# Side-chain preferences of a nanobody against a DUF5615 domain protein

The starting design is a nanobody (VHH) that lies against a helical face of a DUF5615 domain-containing protein from unclassified Chloroflexota. All structures and outcomes described here are predicted by computation, and none is an experimental measurement.

Target: MKLVLDEHYSYRIAEQLRGRGYDVVAVVEQSKRRELRDDVLFEWAQREGRVLLTENVKDFMPLHHVRVARSEQHCGLLLTSSSRFPRSRSGIGKLADAIAAFLEAHAYDDSVKGGVVWL

Starting design: EVQLVESGGGQVETGGSLRLSCQASGSIFNIISMAWFRQRPGKEREFVATIMVIDDETTYGSSVKGRFTISRDNAKSTVYLQMNSLKPEDTAVYYCYADMFSGTSWGQGTQVTVSS

Predicted structure:
């Protein structure tokens, strides 16, 4: 499973997870994709075969629902919140561990494809 | 599995109101979100509104903004769509939909007809 973190997440989270053997990138590491509109980011994630991790429920759930309405697949939407996984320096380790556990649980399947899951 | 049963459809005049209900049964604790979609005559199905189970956060389609309200009753596993200021273009079959950990579920739909 391949993952992309939206622009709210530090590149350091992606680096740590890659050091642990997971295929994770952050949007902020893609300099030409910084400040992308949400629809453009979601489409880019599909082209790259990446599940998109975000806390921006309001902007990404409609994009998921457009595909549901059209019976179109997507790579998956992984939702989180800063109340459960703070983006602060003290919370980065907890978030990275939760992401790693999720990726391990889904290493060999398409269980998130076309769907929405909470971290 | 989750079963979804819609009710509350019918005929109403332009400017009127209707309230749709969707009752979920089965493995309801697996539900992540519930939503309404609609299919107008000769059109593709389109998103109407969604509500997240964890915190009741809501999102609306642009065509219904300010006129429709999605809500739910936790105790009854029921989701509602309050439709106000109805227009003839709101005439459609309205479908209840659920996202779950292990898949999705659709209701069979309820007809709403808005006459001029």
């Amino acid at each position: 499973m391949k993952l992309v973190l939206d622009e709210h997440y530090s590149y350091r989270i992606a680096e740590q997870l890659r050091g642990r053997g997971y295929d994770v990138v952050a949007v902020v590491e893609q300099s030409k994709r910084r400040e992308l509109r949400d629809d453009v980011l979601f489409e880019w994630a599909q082209r790259e075969g990446r599940v998109l991790l975000t806390e921006n429920v309001k902007d990404f759930m409609p994009l998921h629902h457009v595909r549901v309405a059209r019976s179109e697949q997507h790579c998956g939407l992984l939702l989180t919140s800063s109340s459960r996984f703070p983006r602060s320096r003290s919370g980065i380790g907890k978030l990275a561990d939760a992401i790693a556990a999720f990726l391990e649980a889904h290493a060999y399947d398409d269980s998130v494809k076309g769907g929405v899951v909470w971290l | 599995e989750v079963q979804l049963v819609e009710s509350g459809g019918g005929q109403v005049e332009t400017g009127g109101s209707l309230r749709l209900s969707c009752q979920a049964s089965g493995s309801i604790f697996n539900i992540i979100s519930m939503a309404w979609f609609r299919q107008r005559p000769g059109k593709e199905r389109e998103f109407v509104a969604t509500i997240m189970v964890i915190d009741d956060e809501t999102t609306y389609g642009s065509s219904v903004k300010g006129r429709f309200t999605i809500s739910r009753d936790n105790a009854k596993s029921t989701v509602y769509l309050q439709m106000n200021s109805l227009k003839p273009e709101d005439t459609a079959v309205y479908y209840c939909y659920a996202d779950m950990f292990s898949g999705t579920s659709w209701g069979q739909g309820t007809q709403v007809t808005v006459s001029s």

Numbering is sequential along each chain, not by an antibody scheme. The binder's framework residues Phe37, Phe47 and Trp106, with Thr50 of CDR2 and Tyr97 of CDR3, cover target His65, Val68 and Ala69. Binder Asp99 hydrogen-bonds to target His64. Elsewhere in CDR2, Met52 lies against target Val57 and Met61, and Ile54 reaches Trp118 on a target strand.

Each candidate is built from, and compared with, the best design so far, called the reference. Edits always refer to the binder.

## 1. Thr50Val, Glu57Arg, Thr58Ser and Tyr97Leu

Thr50 rests on target His65 and Tyr97 on Val68, while Glu57 and, faintly, Thr58 meet target Lys58. The candidate ranks worse, and its position on the target is uncertain. Placing arginine near a lysine may be unfavorable, as may losing the tyrosine ring, but the edits cannot be separated.

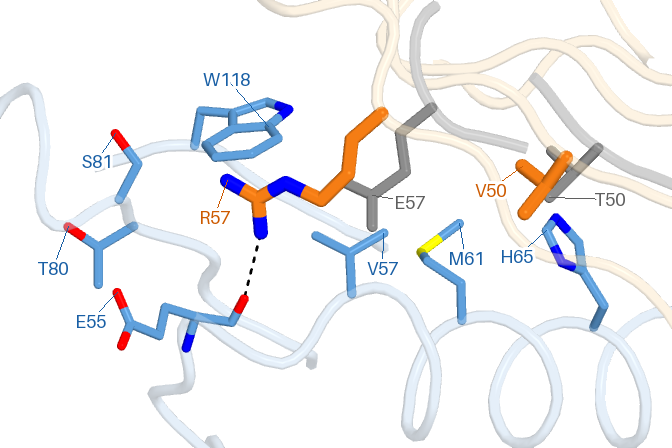
Glu57Arg and Thr50Val near target Val57, Met61 and His65, with old side chains gray, new ones orange and target residues blue. Each close-up shows one of several predicted models, with close polar atoms joined by dashes; the discussion ignores those that don't recur across predictions.

## 2. Ile54Phe and Asp99Ser

Ile54 touches target Trp118, and Asp99 bonds to His64. This pair ranks worse, with no reliable placement. Serine is shorter than aspartate and uncharged, so it may be a poorer partner for the histidine.

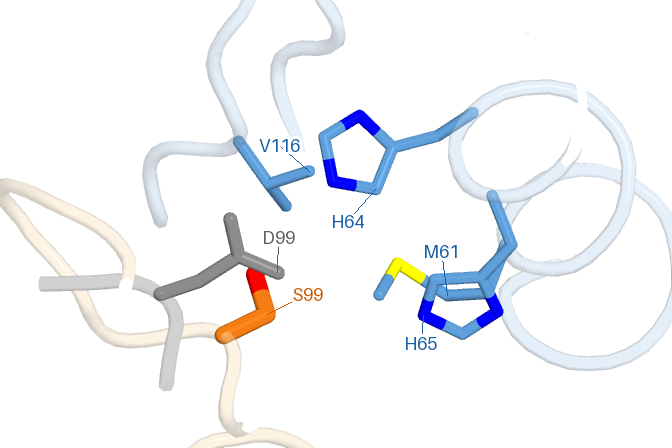
Asp99Ser with target Met61, His64 and His65.

## 3. Thr58Arg and Asp99Gly

Thr58 grazes target Lys58, and Asp99 is the partner of His64. Again the result ranks worse and the complex is poorly defined. Glycine cannot supply a side-chain hydrogen bond, although the added positive charge could also contribute.

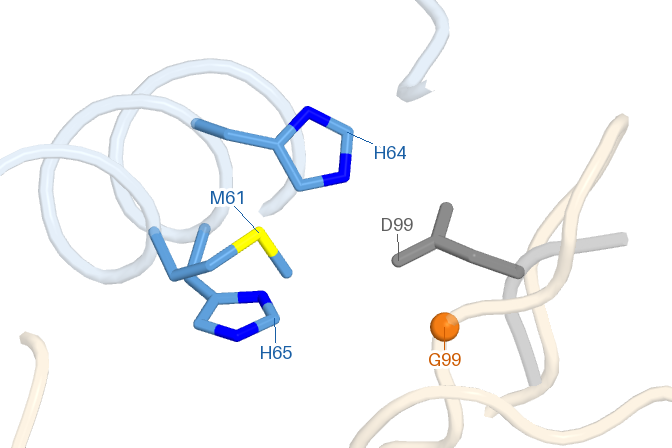
Asp99Gly with target Met61, His64 and His65.

## 4. Ile31Leu and Ser102Gly

Neither Ile31 in CDR1 nor Ser102 in CDR3 touches the target consistently. The candidate ranks better and becomes the reference. The new residues make no steady contact either, so any explanation is indirect, perhaps a change in loop conformation.

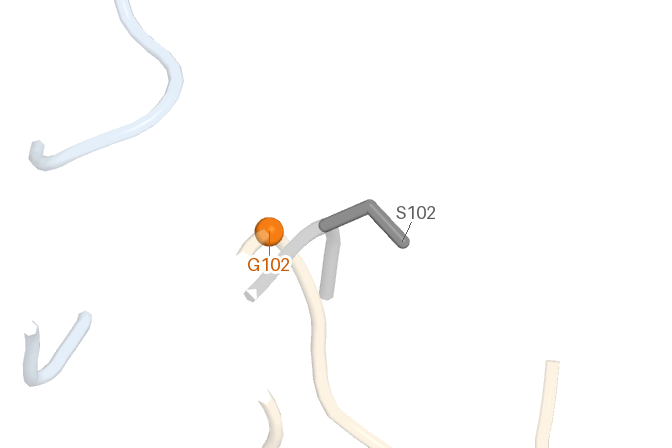
Ser102Gly, with no target residue near enough to be drawn.

## 5. Ser33Ile and Tyr97Ile

Ser33 brushes target Met61 and His65, while Tyr97 covers Val68. Together the edits rank far worse, leaving no dependable binding arrangement. Isoleucine may crowd the helix at position 33 and fail to match the ring's reach at 97.

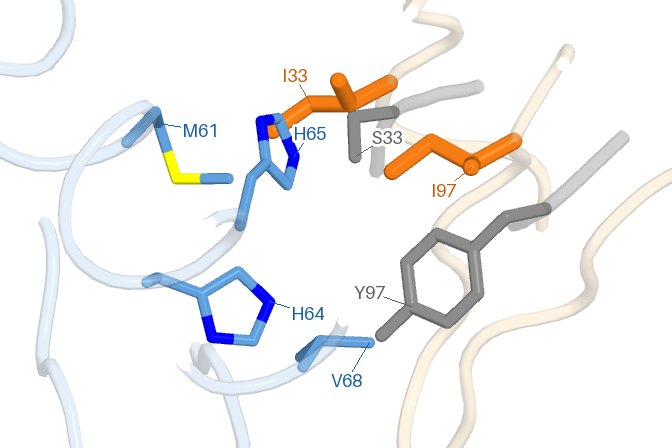
Tyr97Ile and Ser33Ile with target Met61, His64, His65 and Val68.

## 6. Asp99Thr and Phe101Met

Asp99 bonds to target His64, and Phe101 leans on Val117. This candidate ranks far worse and cannot be placed with confidence. Another setback involving Asp99 suggests that its carboxylate matters, though methionine may share responsibility.

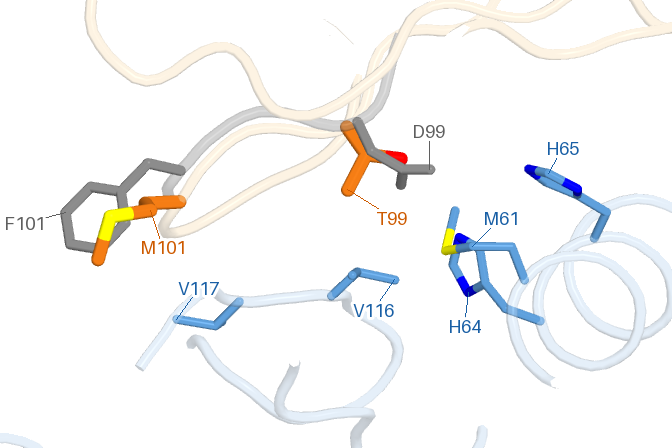
Asp99Thr and Phe101Met with target His64, His65, Val116 and Val117.

## 7. Phe29Ser and Phe101Gln

Phe29 in CDR1 has no persistent target contact, whereas Phe101 sits against Val117. The pair ranks far better and is carried forward. Gln101 keeps the Val117 contact, extends to target Trp118 and hydrogen-bonds to its backbone. An amide can satisfy a strand's exposed polar groups as a phenyl ring cannot, which plausibly explains the gain. Ser29 stays off the target, but an indirect contribution remains possible.

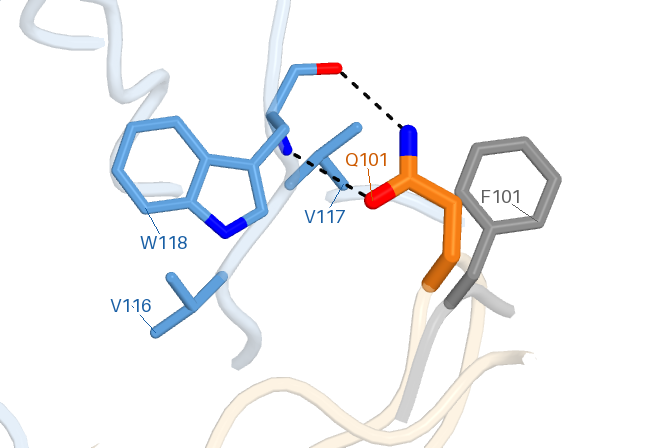
Phe101Gln with target Val116, Val117 and Trp118.

## 8. Ser33Ala, Met34Val, Val53Ile and Met100Leu

Ser33 lightly touches target Met61 and His65, Met100 grazes Val116, and Met34 and Val53 have no regular contact. The set ranks better, and all four edits enter the reference. Ala33 just reaches Met61, Leu100 still grazes Val116, and the other two remain off the interface. These contacts do not explain the improvement.

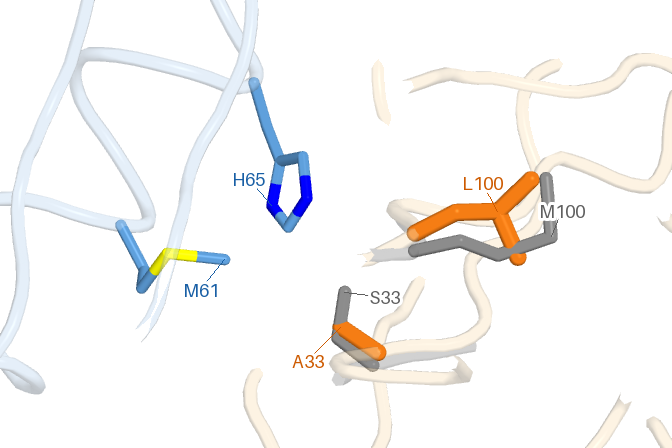
Ser33Ala and Met100Leu with target Met61 and His65.

## 9. Tyr97Arg and Gly102Arg

Tyr97 lies on target Val68, and Gly102 now skims Ser111, Val116 and Val117. The double edit ranks far worse, without a trustworthy pose. Both edits put long, charged side chains beside valines, probably a poor chemical match.

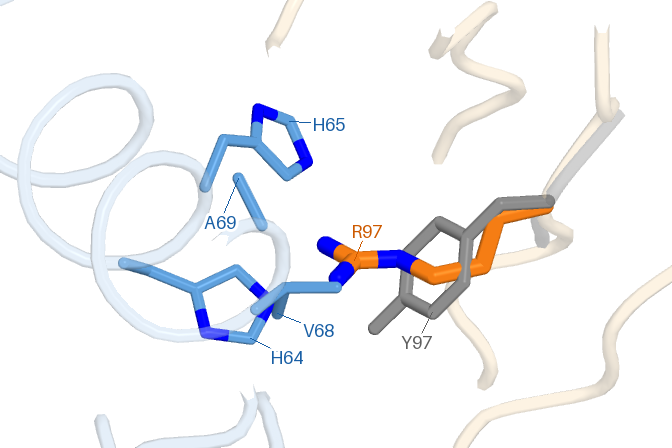
Tyr97Arg, laid onto the earlier design's pose, with target His64, His65, Val68 and Ala69.

## 10. Val34Met and Gln101Phe

Val34 makes no steady target contact, while Gln101 touches Val117 and bonds to the Trp118 backbone. These reversions rank worse. Phe101 meets target His106 and Val117 but loses Trp118, and binder Ile32 loses its contact with Val117. This fits a role for glutamine in securing the strand, although Met34 returns at the same time.

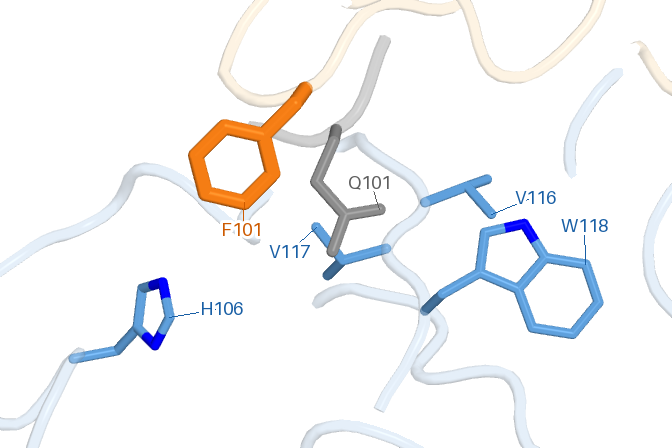
Gln101Phe with target His106, Val116, Val117 and Trp118.

## 11. Ile54Trp and Glu57Asp

Ile54 contacts target Trp118, and Glu57 now only brushes Lys58. The candidate ranks about level with the reference, which is retained. Both contacts persist, suggesting that position 54 has room for a larger hydrophobic group and that a shorter acid suffices at 57.

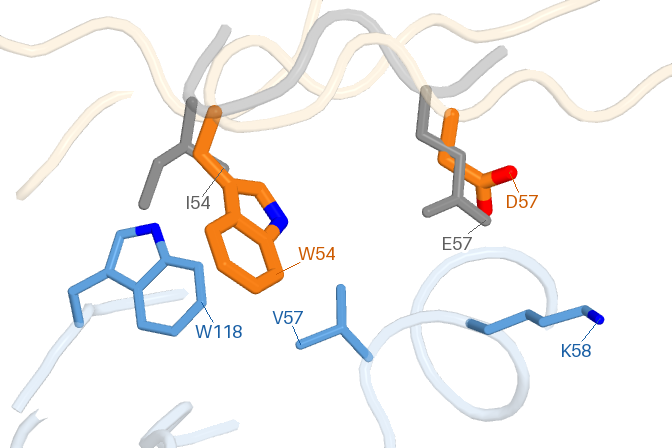
Ile54Trp and Glu57Asp with target Val57, Lys58 and Trp118.

## 12. Ile32Phe, Glu57Lys, Leu100Tyr and Gln101Glu

Ile32 spans target Val116 to Trp118, and Gln101 bonds to the Trp118 backbone. Glu57 and Leu100 lightly touch Lys58 and Val116, respectively. The combination ranks far worse, and no clear pose emerges. Possible causes include aromatic crowding at the strand, repulsion between lysines and the loss of glutamine's hydrogen-bond donor.

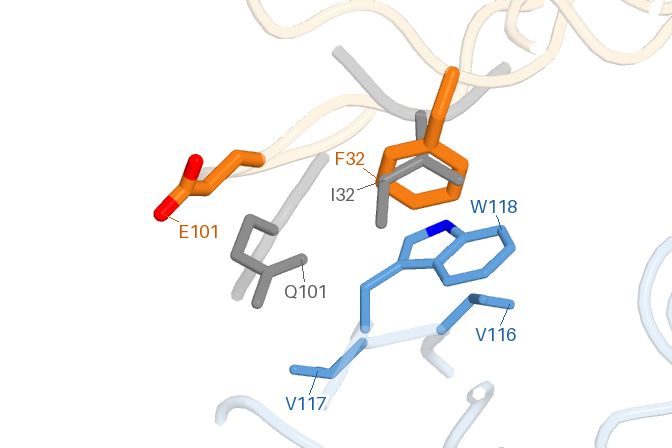
Ile32Phe and Gln101Glu with target Val116, Val117 and Trp118.

## 13. Ser29Phe and Gln101Phe

Ser29 is clear of the target, while Gln101 engages Val117 and Trp118. Restoring both phenylalanines ranks far worse. Phe101 touches only Val117, without the backbone bond, and Phe29 gains no steady contact. The drop exceeds that of candidate 10, so position 29 may matter too, for reasons the contacts do not show.

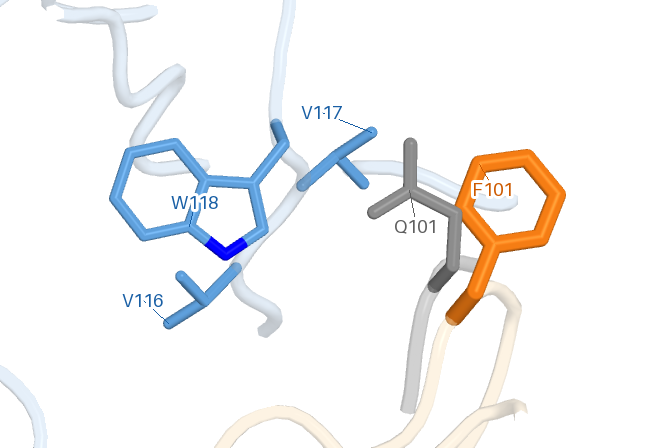
Gln101Phe with target Val116, Val117 and Trp118.

## 14. Leu100Met and Gly102Asn

Leu100 grazes target Val116, and Gly102 skims Ser111, Val116 and Val117. The ranking is essentially unchanged, and the reference stands. Met100 keeps the light contact, Asn102 makes no steady one, and binder Arg45 gains packing against target Ala69. Both edited positions appear peripheral enough to accept moderate changes.

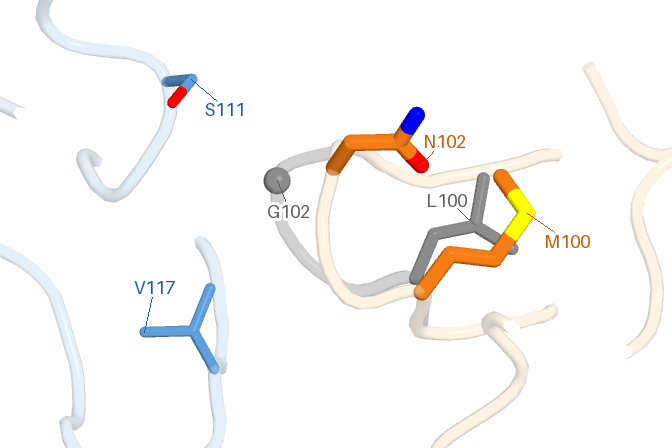
Leu100Met and Gly102Asn with target Ser111 and Val117.

## 15. Ala35Asp, Met52Trp, Glu57Arg and Gly103Ser

Met52 nestles against target Val57 and Met61. Ala35, Glu57 and Gly103 lie just within reach of target His65, Lys58 and Ser111, respectively. The candidate ranks far worse, with its placement unresolved. Tryptophan may be too bulky for the helix surface, and either new charge may be poorly accommodated.

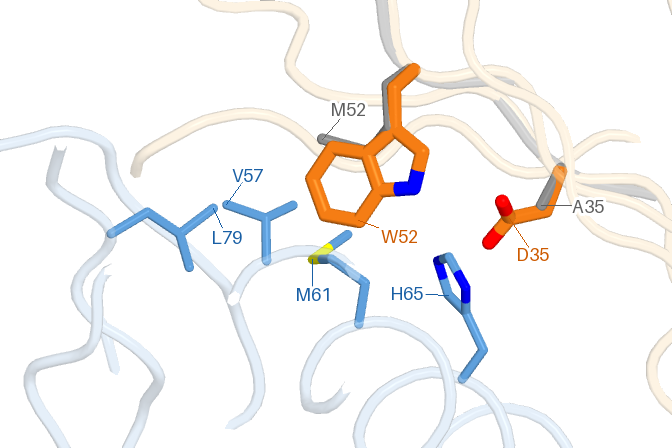
Met52Trp and Ala35Asp, laid onto the earlier design's pose, with target Val57, Met61 and His65.

## 16. Thr50Val and Asp99Gln

Thr50 rests on target His65, while Asp99 now bonds to both His64 and His65 and touches Val116. This pair ranks far worse. Val50 preserves its contact, but Gln99 keeps only the His64 bond and the Val116 packing, and binder Ile54 loses target Trp118. A compact carboxylate may bridge the histidines better than a longer amide, though the loss of threonine's hydroxyl could also count.

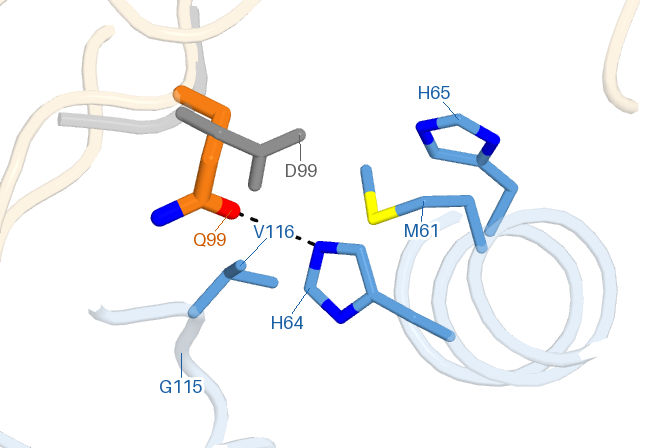
Asp99Gln with target Met61, His64, His65 and Val116.

## 17. Ile54Phe, Glu57Asn, Tyr97Ile and Gly103Met

Ile54 and Tyr97 lie against target Trp118 and Val68, while Glu57 and Gly103 brush Lys58 and Ser111. The candidate ranks worse. Phe54 and Asn57 keep their contacts, and Met103 has no steady one. Ile97 leaves Val68 and only grazes His65, and binder Arg45 loses its bond to the Val68 backbone. Binder Ala35 gains packing on His65, and Gly102 forms a main-chain bond with target Val116. These gains seemingly do not offset the looser hold around Val68.

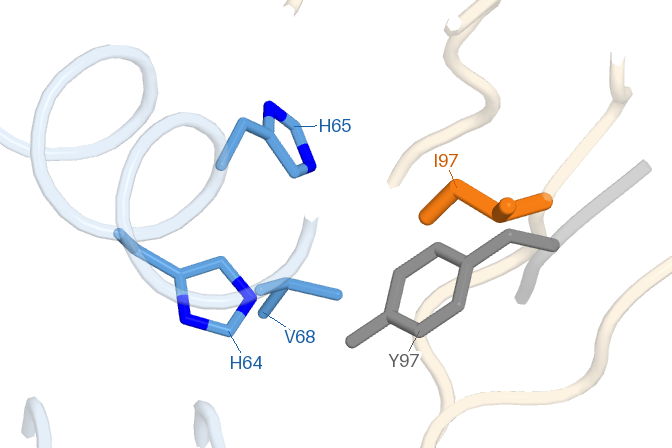
Tyr97Ile with target His64, His65 and Val68.

## The resulting design and the target's preferences

Candidate 8 is the best overall and ranks far better than the start, with a confidently predicted interface. It carries Phe29Ser, Ile31Leu, Ser33Ala, Met34Val, Val53Ile, Met100Leu, Phe101Gln and Ser102Gly.

Final design: EVQLVESGGGQVETGGSLRLSCQASGSISNLIAVAWFRQRPGKEREFVATIMIIDDETTYGSSVKGRFTISRDNAKSTVYLQMNSLKPEDTAVYYCYADLQGGTSWGQGTQVTVSS

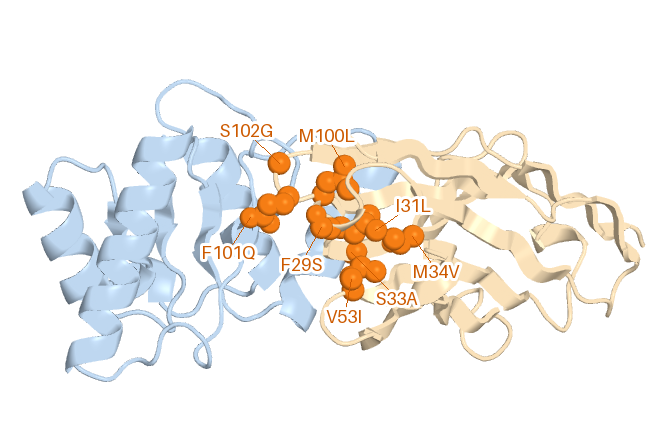
The final complex, with the target pale blue, the binder pale orange and side chains that differ from the start as orange spheres.

The predictions favor a binder that holds both the target's helical face and its strand, although no edit was tested alone. On the helix, binder Phe37, Phe47, Tyr97 and Trp106 provide aromatic cover for target His65, Val68 and Ala69, supported by Thr50 on His65 and Met52 on Val57 and Met61. Binder Arg45 adds hydrogen bonds to target Ser71 and the backbone of Val68 and Ala69. Aspartate is preferred at position 99, bridging target His64 and His65.

At the strand, the favored arrangement has binder Ile32 across target Val116 to Trp118, a hydrophobic residue at 54 against Trp118, and glutamine at 101 bonding to the Trp118 backbone. Positions 54, 100 and 102 allow some variation.

The predictions argue against replacing Asp99 or Tyr97, restoring phenylalanine at 101 and placing positive charge near target Lys58. More tentatively, they disfavor added bulk at positions 32, 33 and 52.